Minibinder design against a Paracoccus ketosteroid isomerase homolog

The target was a ketosteroid isomerase homolog from Paracoccus, possibly one domain of the full protein.

Target sequence: MDERDAIQAVLDRQAEAHAAGDAASVMDAYAEAPVLFDLPPPMQVEADAAGLQDWIDGWDSPPRISYRDVEIAVAGDLAMAWGFVRTDTRRDGQEGGFWTRSTWGFRRGAAGWKICHQHNSVPFYMDEDQRAALDLEPGTGTARISEGDG

Starting 73-residue minibinder: RRRYGYFFFFFDIVFIIQNYLDDEDIDGREITRRYGDYRLEAVFRERGDYVVLYADYYDDGELVYPYVYRRRR

Backbone model:
């Protein structure tokens, strides 16, 4: 039995739960009291199925989560994963989305592998505007602001 | 009562930037969004060579996060 496959399945089921628009199923992937570091303030957030459900319901269709270049390391009952996450949104007939870097911590217990920690980030540009780098993609190296090279 | 899963006001800001920032008559454009007790009030302003987005987030009427994004045209 490959523990990497089991951990990948946790992530895949969570993405499926997002696509189904079911915040409670998204939250099933988390351990009790997970440590969550996410993009905007505050410095740490709490798992909140009701808040997530309100967010999901605010779009034309459930936002979709997909992964790229996920790597998984397992040591006993602890594991970590790291990679890139795409979130796709749609509202008023228009599309949006961007890539983040994510790191997950997992612990195996009686109920299988659960996420005990997740850390999501984007880079920011070190220029005078200090903009979040929402234009980057995995594997592109250094990105520049698009100039519309039609 | 801190809740983020996928904190909706940040995704709203990204969506607004991606879909509206390049519109020709953007100065003064206002956008309001509500999710339960949360409210986003945003406005675009032209400032010199920049388009600036001012976005205020409210939780139950209290301003919790003022946000500013700007990009040179």
């Amino acid at each position: 039995m490959d523990e990497r496959d089991a951990i990948q399945a946790v992530l895949d089921r969570q993405a499926e739960a997002h696509a189904a628009g079911d915040a409670a199923s998204v939250m099933d992937a988390y351990a009790e009291a997970p440590v969550l570091f996410d993009l905007p303030p505050p410095m740490q957030v709490e798992a909140d199925a009701a808040g997530l459900q309100d967010w999901i319901d605010g779009w034309d269709s459930p936002p979709r989560i997909s992964y790229r270049d996920v790597e998984i390391a397992v040591a006993g009952d602890l594991a970590m994963a790291w990679g890139f996450v795409r979130t796709d949104t749609r509202r008023d007939g228009q599309e949006g989305g961007f890539w983040t870097r994510s790191t997950w911590g997992f612990r195996r217990g009686a109920a299988g592998w659960k996420i005990c920690h997740q850390h999501n980030s984007v880079p920011f540009y070190m220029d005078e505007d200090q903009r979040a780098a929402l234009d980057l993609e995995p594997g592109t190296g250094t990105a520049r602001i698009s100039e519309g090279d039609g | 009562r801190r809740r983020y899963g996928y904190f909706f006001f940040f995704f709203d800001i990204v969506f607004i930037i991606q879909n509206y920032l390049d519109d020709e008559d953007i100065d003064g454009r206002e956008i309001t969004r509500r999710y339960g007790d949360y409210r986003l009030e945003a406005v675009f302003r032209e400032r010199g060579d920049y388009v600036v987005l001012y976005a205020d987030y409210y939780d139950d009427g209290e301003l919790v996060y003022p946000y500013v994004y700007r990009r040179r045209r």

The site on the target spanned helical residues including Asp54, Trp55 and Gly58, strand residues from Thr87 to Phe98, and loop residues such as Leu39, Pro40, Pro41, Trp59 and Leu134. Nothing was measured in a lab; a model computed every structure and effect. Each round applied mutations to the best binder so far, the running best, and was compared with it.

Round 1. With p.Arg33Asp and p.Tyr69Gln, predicted affinity fell. Binder Arg33, on the first strand, had rested against target Arg91 despite their like charges, and Tyr69, on the fourth, against target Arg131. Aspartate offered a complementary charge, but both replacements were smaller and may have given up packing. The variant could not be placed reliably, and the starting design stayed.

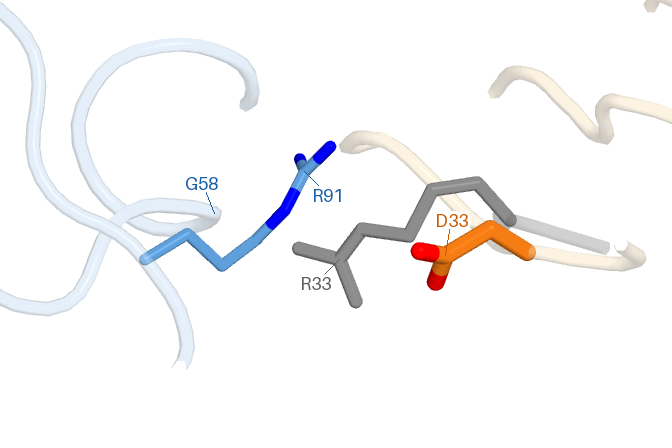
The p.Arg33Asp variant overlaid on the earlier pose near target Gly58 and Arg91, with the old side chain gray, the new one orange and target residues blue. Here and below, any dashes link polar atoms that lie close in one sampled model; only those that persist from model to model count as bonds in the text.

Round 2. The variant with p.Arg2Lys and p.Phe11Leu was expected to be a weaker binder. Loop residue Arg2 had only grazed the target, whereas Phe11, in the binder's first helix, had packed against target Trp55, Thr87 and Phe98. The new pose was uncertain, but short, branched leucine plausibly fitted that largely aromatic patch less well.

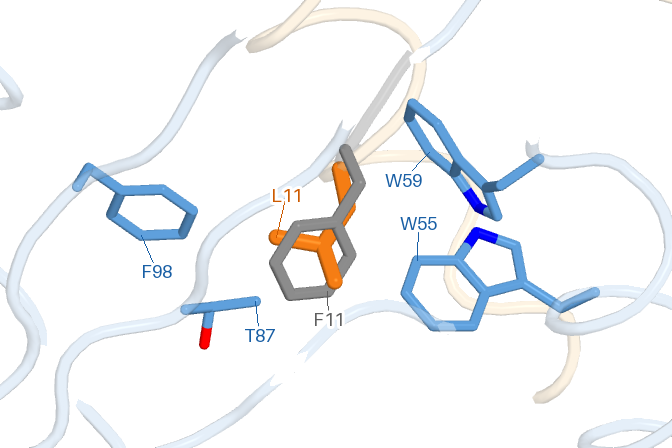
The p.Phe11Leu mutation among target Trp55, Trp59, Thr87 and Phe98.

Round 3. The pair p.Arg2Met and p.Tyr69Trp left predicted affinity about level and was not kept. Methionine removed a charge that had only brushed target Pro42, Gln44 and Glu46, and tryptophan preserved an aromatic ring where the binder had met target Arg131. Both positions may have had some latitude, although no dependable pose emerged.

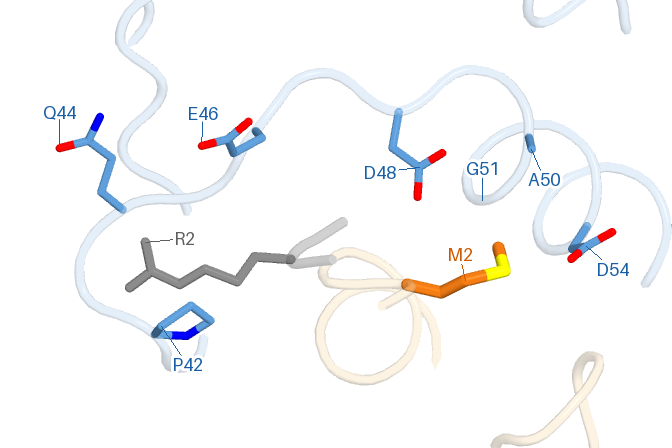
The p.Arg2Met variant overlaid on the earlier pose near target Pro42, Gln44, Glu46 and Asp48.

Round 4. The predicted effect of p.Phe9Ile with p.Arg70Tyr was negative. Binder Phe9, in the first helix, had made no lasting target contact, while Arg70, on the fourth strand, had formed a salt bridge with target Asp129. Tyrosine could not supply that charge, but with two mutations and an unresolved pose, the cause remained open.

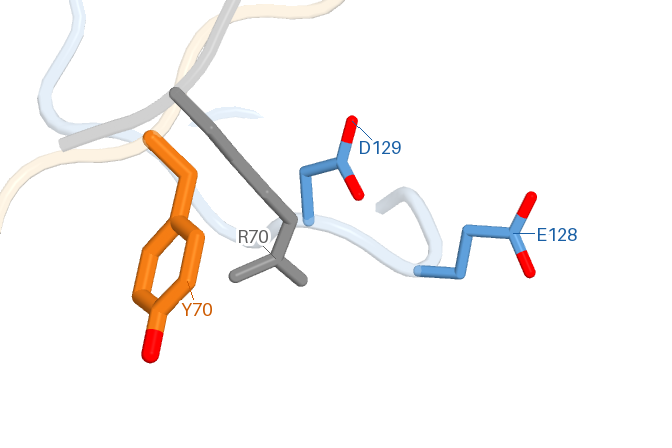
The p.Arg70Tyr mutation beside target Glu128 and Asp129.

Round 5. Combining p.Phe9Leu and p.Tyr50Glu made little predicted difference, so the starting design stood. Binder position 9 still had no steady partner. On the third strand, Glu50 gave up the tyrosine's hydrogen bond to target Glu128, and binder Arg70 lost its packing and salt bridge with target Asp129. This acidic edge of the target therefore seemed dispensable, which argued against blaming round 4 on the salt bridge alone.

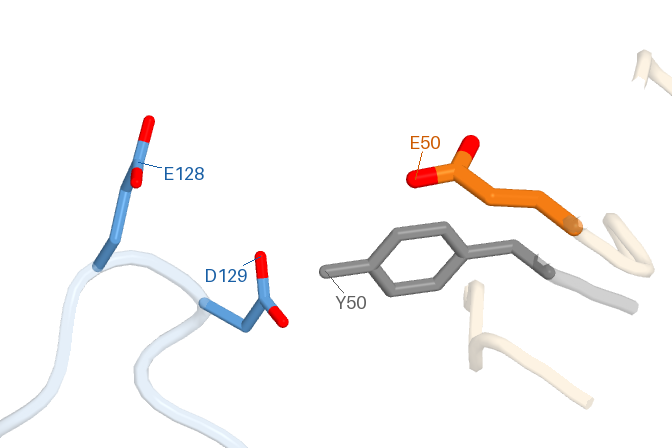
The p.Tyr50Glu mutation near target Glu128 and Asp129.

Round 6. Predicted affinity dropped with p.Asp12Tyr and p.Tyr35Asn. Both binder residues had engaged target Arg91: Asp12, in the first helix, through a salt bridge, and Tyr35, on the first strand, through a hydrogen bond, while also packing on target Gly58. Exchanging the carboxylate for a bulky neutral ring may have been costly, but the pose was unclear and the mutations could not be separated.

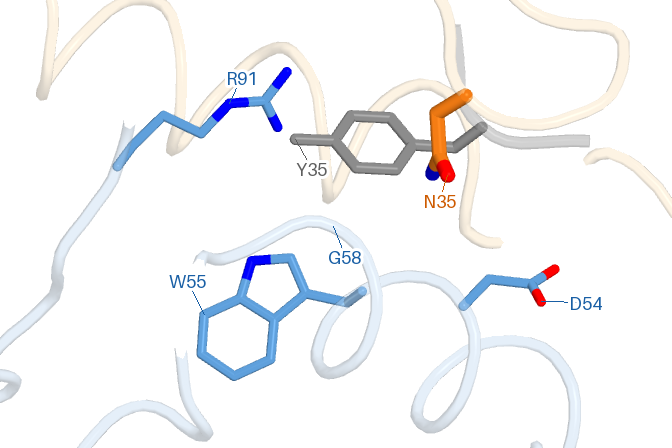
The p.Tyr35Asn mutation near target Asp54, Trp55, Gly58 and Arg91.

Round 7. A weaker binder was expected from p.Arg2Ser and p.Asp12Asn. Binder Arg2 had been marginal and its replacement in round 3 apparently tolerated, so suspicion fell on position 12. Asparagine kept roughly the shape of aspartate without its charge, suggesting that the salt bridge to target Arg91 mattered, though the model found no firm placement.

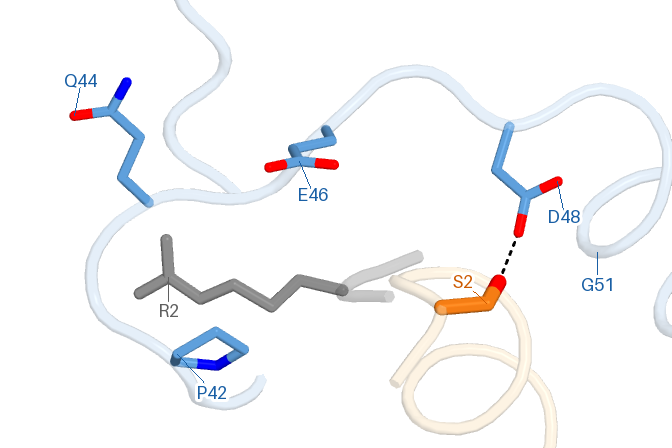
The p.Arg2Ser mutation near target Pro42, Gln44 and Glu46.

Round 8. With p.Tyr6Trp and p.Arg33Tyr, predicted affinity rose, and the variant became the running best. In the first helix, binder Tyr6 had lacked a steady partner, but the larger Trp6 packed on target Pro41, Pro42 and Val45; proline rings suit a flat aromatic face. Binder Tyr33 kept the packing on target Arg91 without the charge repulsion. Either mutation could have supplied the gain. Elsewhere, binder Phe10 reached target Leu134 and Asp12 hydrogen-bonded to target Trp55, while binder Tyr4 and Arg70 lost packing on target Val45 and Asp129, respectively.

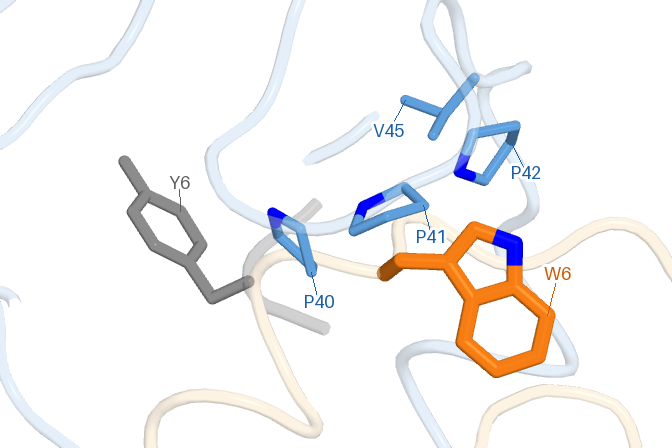
The p.Tyr6Trp mutation beside target Pro40, Pro41, Pro42 and Val45, with the old binder overlaid on the new pose.

Round 9. The predicted effect of p.Phe11Met with p.Tyr50Glu was roughly neutral, and neither was carried forward. Binder Met11 retained the packing on target Trp55, Thr87 and Phe98, so a long, flexible hydrophobic chain apparently could stand in for the ring. Binder Glu50 traded its predecessor's contacts for a like-charge approach to target Glu128 and Asp129. Binder Arg70 lost its salt bridge and Phe10 its packing on target Phe98, while Tyr4 gained a backbone hydrogen bond to target Asp48.

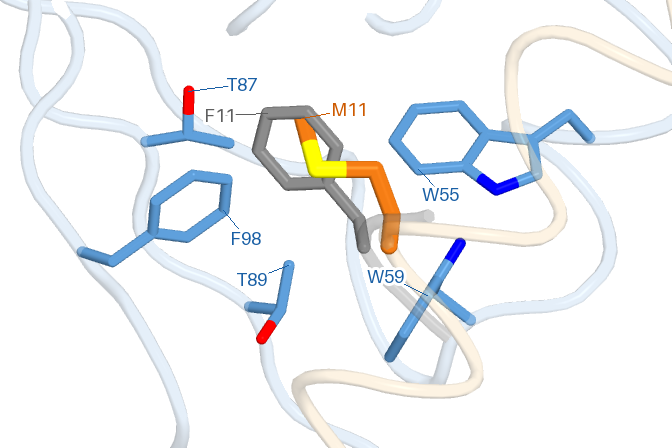
The p.Phe11Met mutation among target Trp55, Trp59, Thr87 and Phe98.

Round 10. Introducing p.Arg3Leu and p.Gln18Arg lowered predicted affinity. Binder loop residue Arg3 had only skimmed target Glu46 and Asp48 in the running best, but Gln18, in the first helix, had hydrogen-bonded to the backbone of target Gly97. Longer, charged arginine may have been unable to reproduce that geometry; the pose was too uncertain to tell.

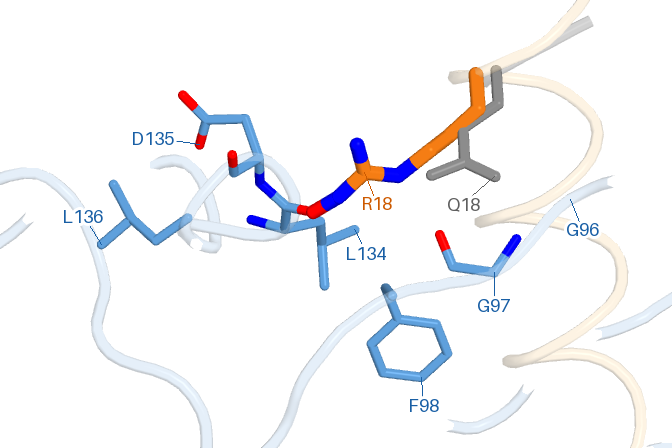
The p.Gln18Arg mutation near target Gly96, Gly97, Phe98 and Leu134.

Round 11. For p.Asn19Ser with p.Tyr35Val, the predicted effect was negative. Binder Asn19, in the first helix, had packed on target Gln94 and hydrogen-bonded to the backbone of target Glu95, which serine might be too short to reach. Valine removed the binder Tyr35 ring from target Asp54, Trp55, Gly58 and Arg91. No trustworthy pose showed which change mattered.

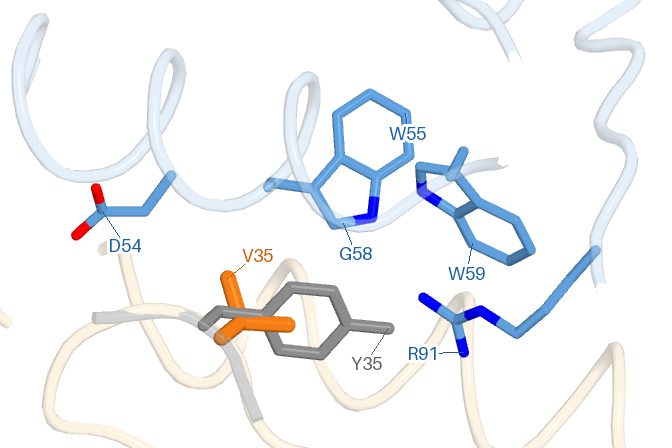
The p.Tyr35Val mutation near target Asp54, Trp55, Gly58 and Arg91.

Round 12. The design bearing p.Arg3Gln and p.Asp12Phe was expected to bind more weakly. Binder Arg3 had been peripheral, while Asp12 had hydrogen-bonded to target Trp55 in the running best. A phenylalanine side chain could form neither that bond nor the earlier salt bridge. The placement was doubtful, but the result fitted a preference for a small acidic residue.

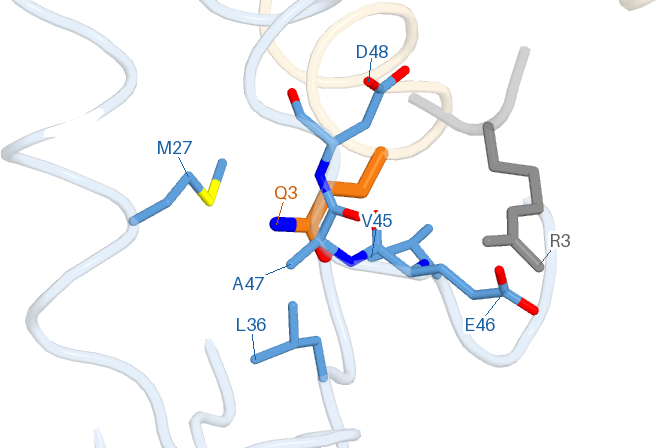
The p.Arg3Gln variant overlaid on the earlier pose near target Val45, Glu46 and Asp48.

Round 13. Predicted affinity fell sharply with p.Tyr4Gln and p.Gln18Leu. Binder Tyr4, early in the first helix, had made only glancing contact with target Val45 and Asp48. Leucine at binder position 18 had no polar group for the backbone of target Gly97. As in round 10, losing that hydrogen bond was a plausible cause, although the complex was poorly defined and position 4 may have contributed.

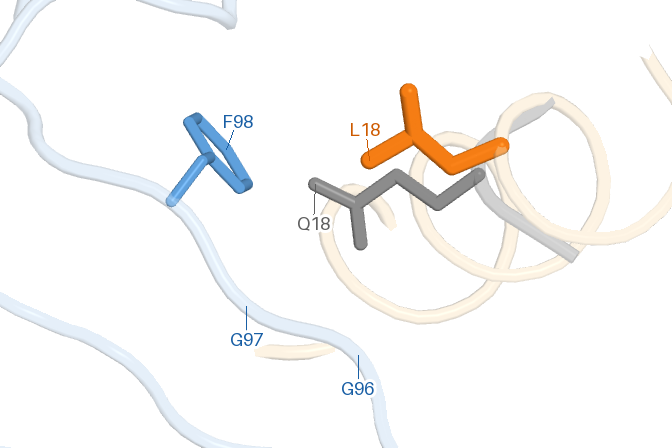
The p.Gln18Leu variant overlaid on the earlier pose beside target Gly96, Gly97 and Phe98.

Round 14. Together, p.Phe11Trp and p.Phe15Trp had a negative predicted effect. Binder Phe11 had lain against target Trp55, Thr87 and Phe98, and Phe15, a helical turn along, against target Trp59, Arg91, Gln94 and Gly96. Two larger rings may have overfilled these neighboring spaces, though no reliable pose was available to show a clash.

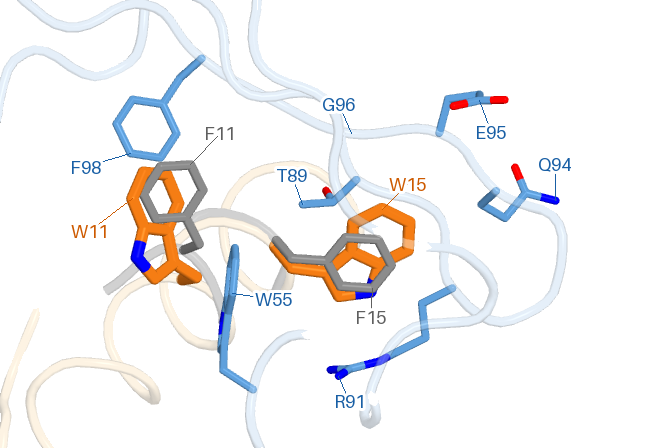
The p.Phe11Trp and p.Phe15Trp mutations among target Trp55, Arg91, Gln94 and Phe98.

Round 15. A much weaker binder was expected with p.Arg3Gln and p.Asn19Asp. Binder Arg3 had contributed little contact, whereas Asn19 had bonded to the backbone of target Glu95. Aspartate lacked the amide's hydrogen-bond donor and added negative charge near a glutamate. That chemistry could explain the loss, but the variant's position on the target was unsettled.

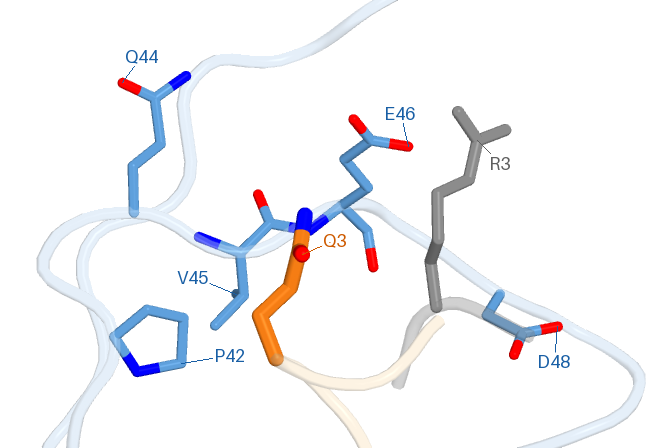
The p.Arg3Gln variant overlaid on the earlier pose near target Gln44, Glu46 and Asp48.

Round 16. The predicted effect of p.Phe15Leu and p.Tyr35Arg was strongly negative. Leucine removed the binder's flat ring from beside target Trp59 and Arg91, and arginine put a positive charge where binder Tyr35 had hydrogen-bonded to that same target arginine. Poorer packing and repulsion were both plausible, with no convincing pose to distinguish them.

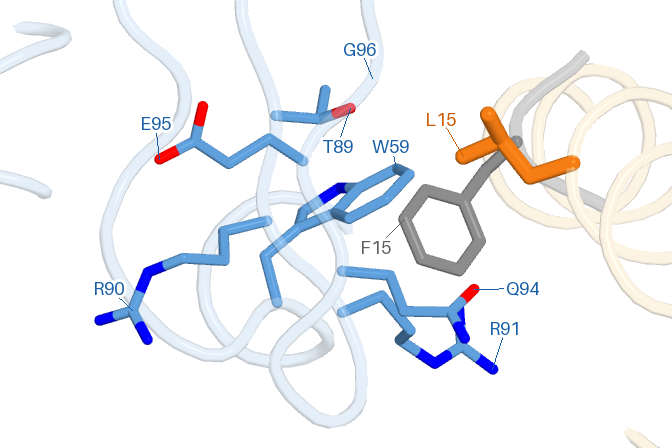
The p.Phe15Leu mutation near target Trp59, Thr89, Arg91 and Gln94.

Round 17. With p.Phe10Tyr and p.Phe15Leu, predicted affinity fell steeply. Binder Phe10, in the first helix, had packed on target Leu39, Pro40, Phe98 and Leu134, a nonpolar setting ill suited to a hydroxyl. The pose was again indeterminate. Leucine at binder position 15 had now featured in two large losses, implicating it without isolating it.

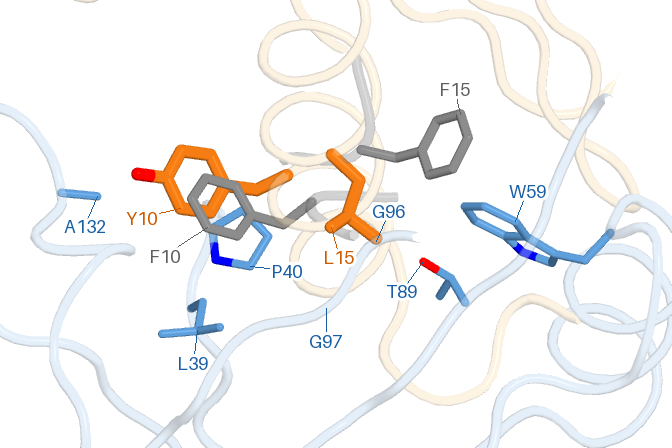
The p.Phe10Tyr and p.Phe15Leu variant overlaid on the earlier pose near target Leu39, Pro40, Trp59 and Gly96.

Round 18. The variant with p.Phe8Ser and p.Tyr35Asn was expected to be a much stronger binder and became the running best. Binder Phe8, in the first helix, had packed on target Leu52 and Trp55; Ser8 only brushed Trp55. Binder Asn35 kept just the packing on target Asp54, giving up the hydrogen bond to target Arg91. Meanwhile, binder Tyr4 settled onto target Asp48 and Leu52, and binder Phe7 moved from target Asp38 to Trp55. Hydrogen bonds from binder Asp12 to target Trp55 and binder Tyr20 to target Gln94 disappeared. Removing two bulky rings may have let the helix seat better. Since p.Tyr35Asn had also appeared in round 6, with a different partner and background, its own contribution remained unknown.

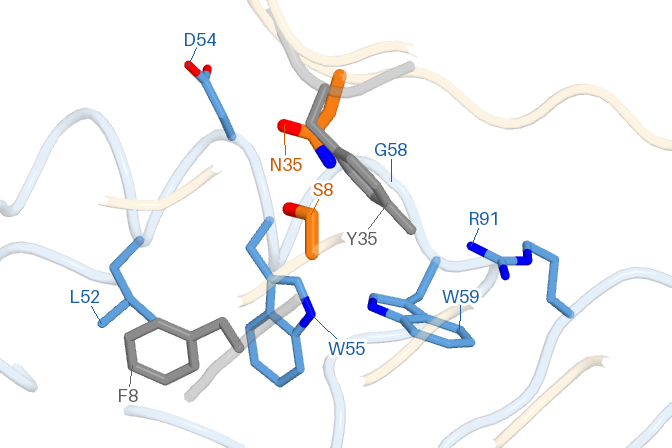
The p.Phe8Ser and p.Tyr35Asn mutations near target Leu52, Asp54, Trp55 and Arg91.

Round 19. The pair p.Phe10Arg and p.Asp12Gly produced a large fall in predicted affinity. Arginine brought a charge to the hydrophobic patch that binder Phe10 had covered, while glycine removed the salt bridge to target Arg91 and could have loosened the helix. Either might explain the result, and the model gave no secure arrangement.

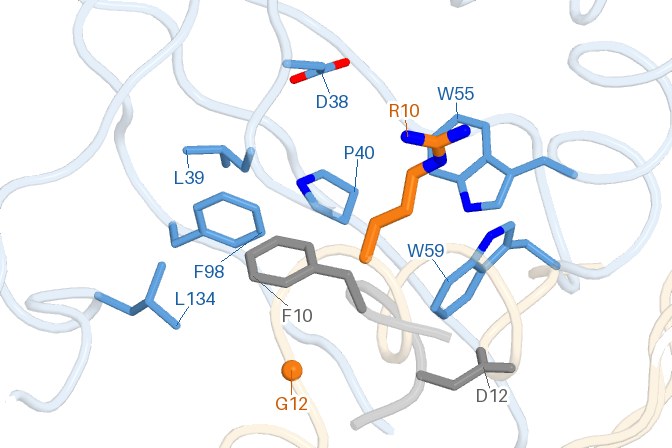
The p.Phe10Arg and p.Asp12Gly variant overlaid on the earlier pose near target Leu39, Pro40, Phe98 and Leu134.

The best design overall came from round 18 and carried p.Tyr6Trp, p.Phe8Ser, p.Arg33Tyr and p.Tyr35Asn. It was expected to be a much stronger binder than the starting design, and its interface was modelled with confidence.

Final sequence: RRRYGWFSFFFDIVFIIQNYLDDEDIDGREITYRNGDYRLEAVFRERGDYVVLYADYYDDGELVYPYVYRRRR

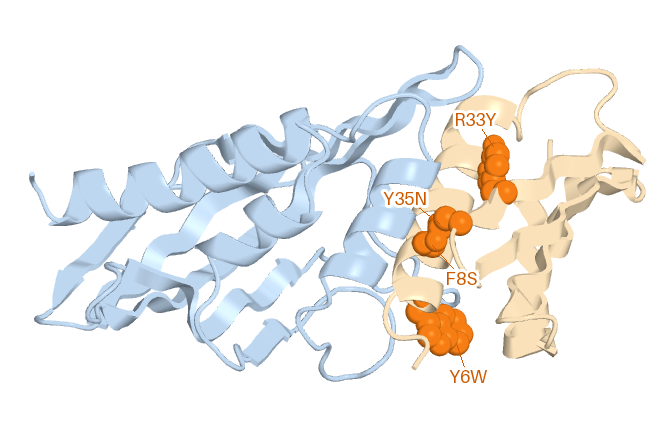
The final complex, with the target pale blue, the binder pale orange and side chains that differ from the start as orange spheres.

The predictions favored an interface carried by the binder's first helix, although paired mutations made every single-position preference an inference. Its hydrophobic center had Phe10 and Val14 against target Phe98 and Leu134, Phe7 and Phe11 against target Trp55, and Phe15 between target Trp59 and the strand residues around Arg91. Phenylalanine was favored at binder positions 10, 11 and 15, with methionine tolerated at 11. Binder Tyr4 and Trp6 extended the aromatic surface to target Leu52 and Pro41, respectively.

The favored polar partners were an aspartate at binder position 12 for target Arg91, and neutral amides at 18 and 19 for the backbone of target Gly97 and Glu95. The best design also placed neutral Tyr33 against target Arg91 and had small polar residues at 8 and 35, near the target helix bearing Asp54 and Trp55.

The predictions disfavored polar or charged groups at binder position 10, leucine or tryptophan at 11 and 15, and replacing Asp12, Gln18 or Asn19. Contacts with target Glu128 and Asp129 appeared to offer little.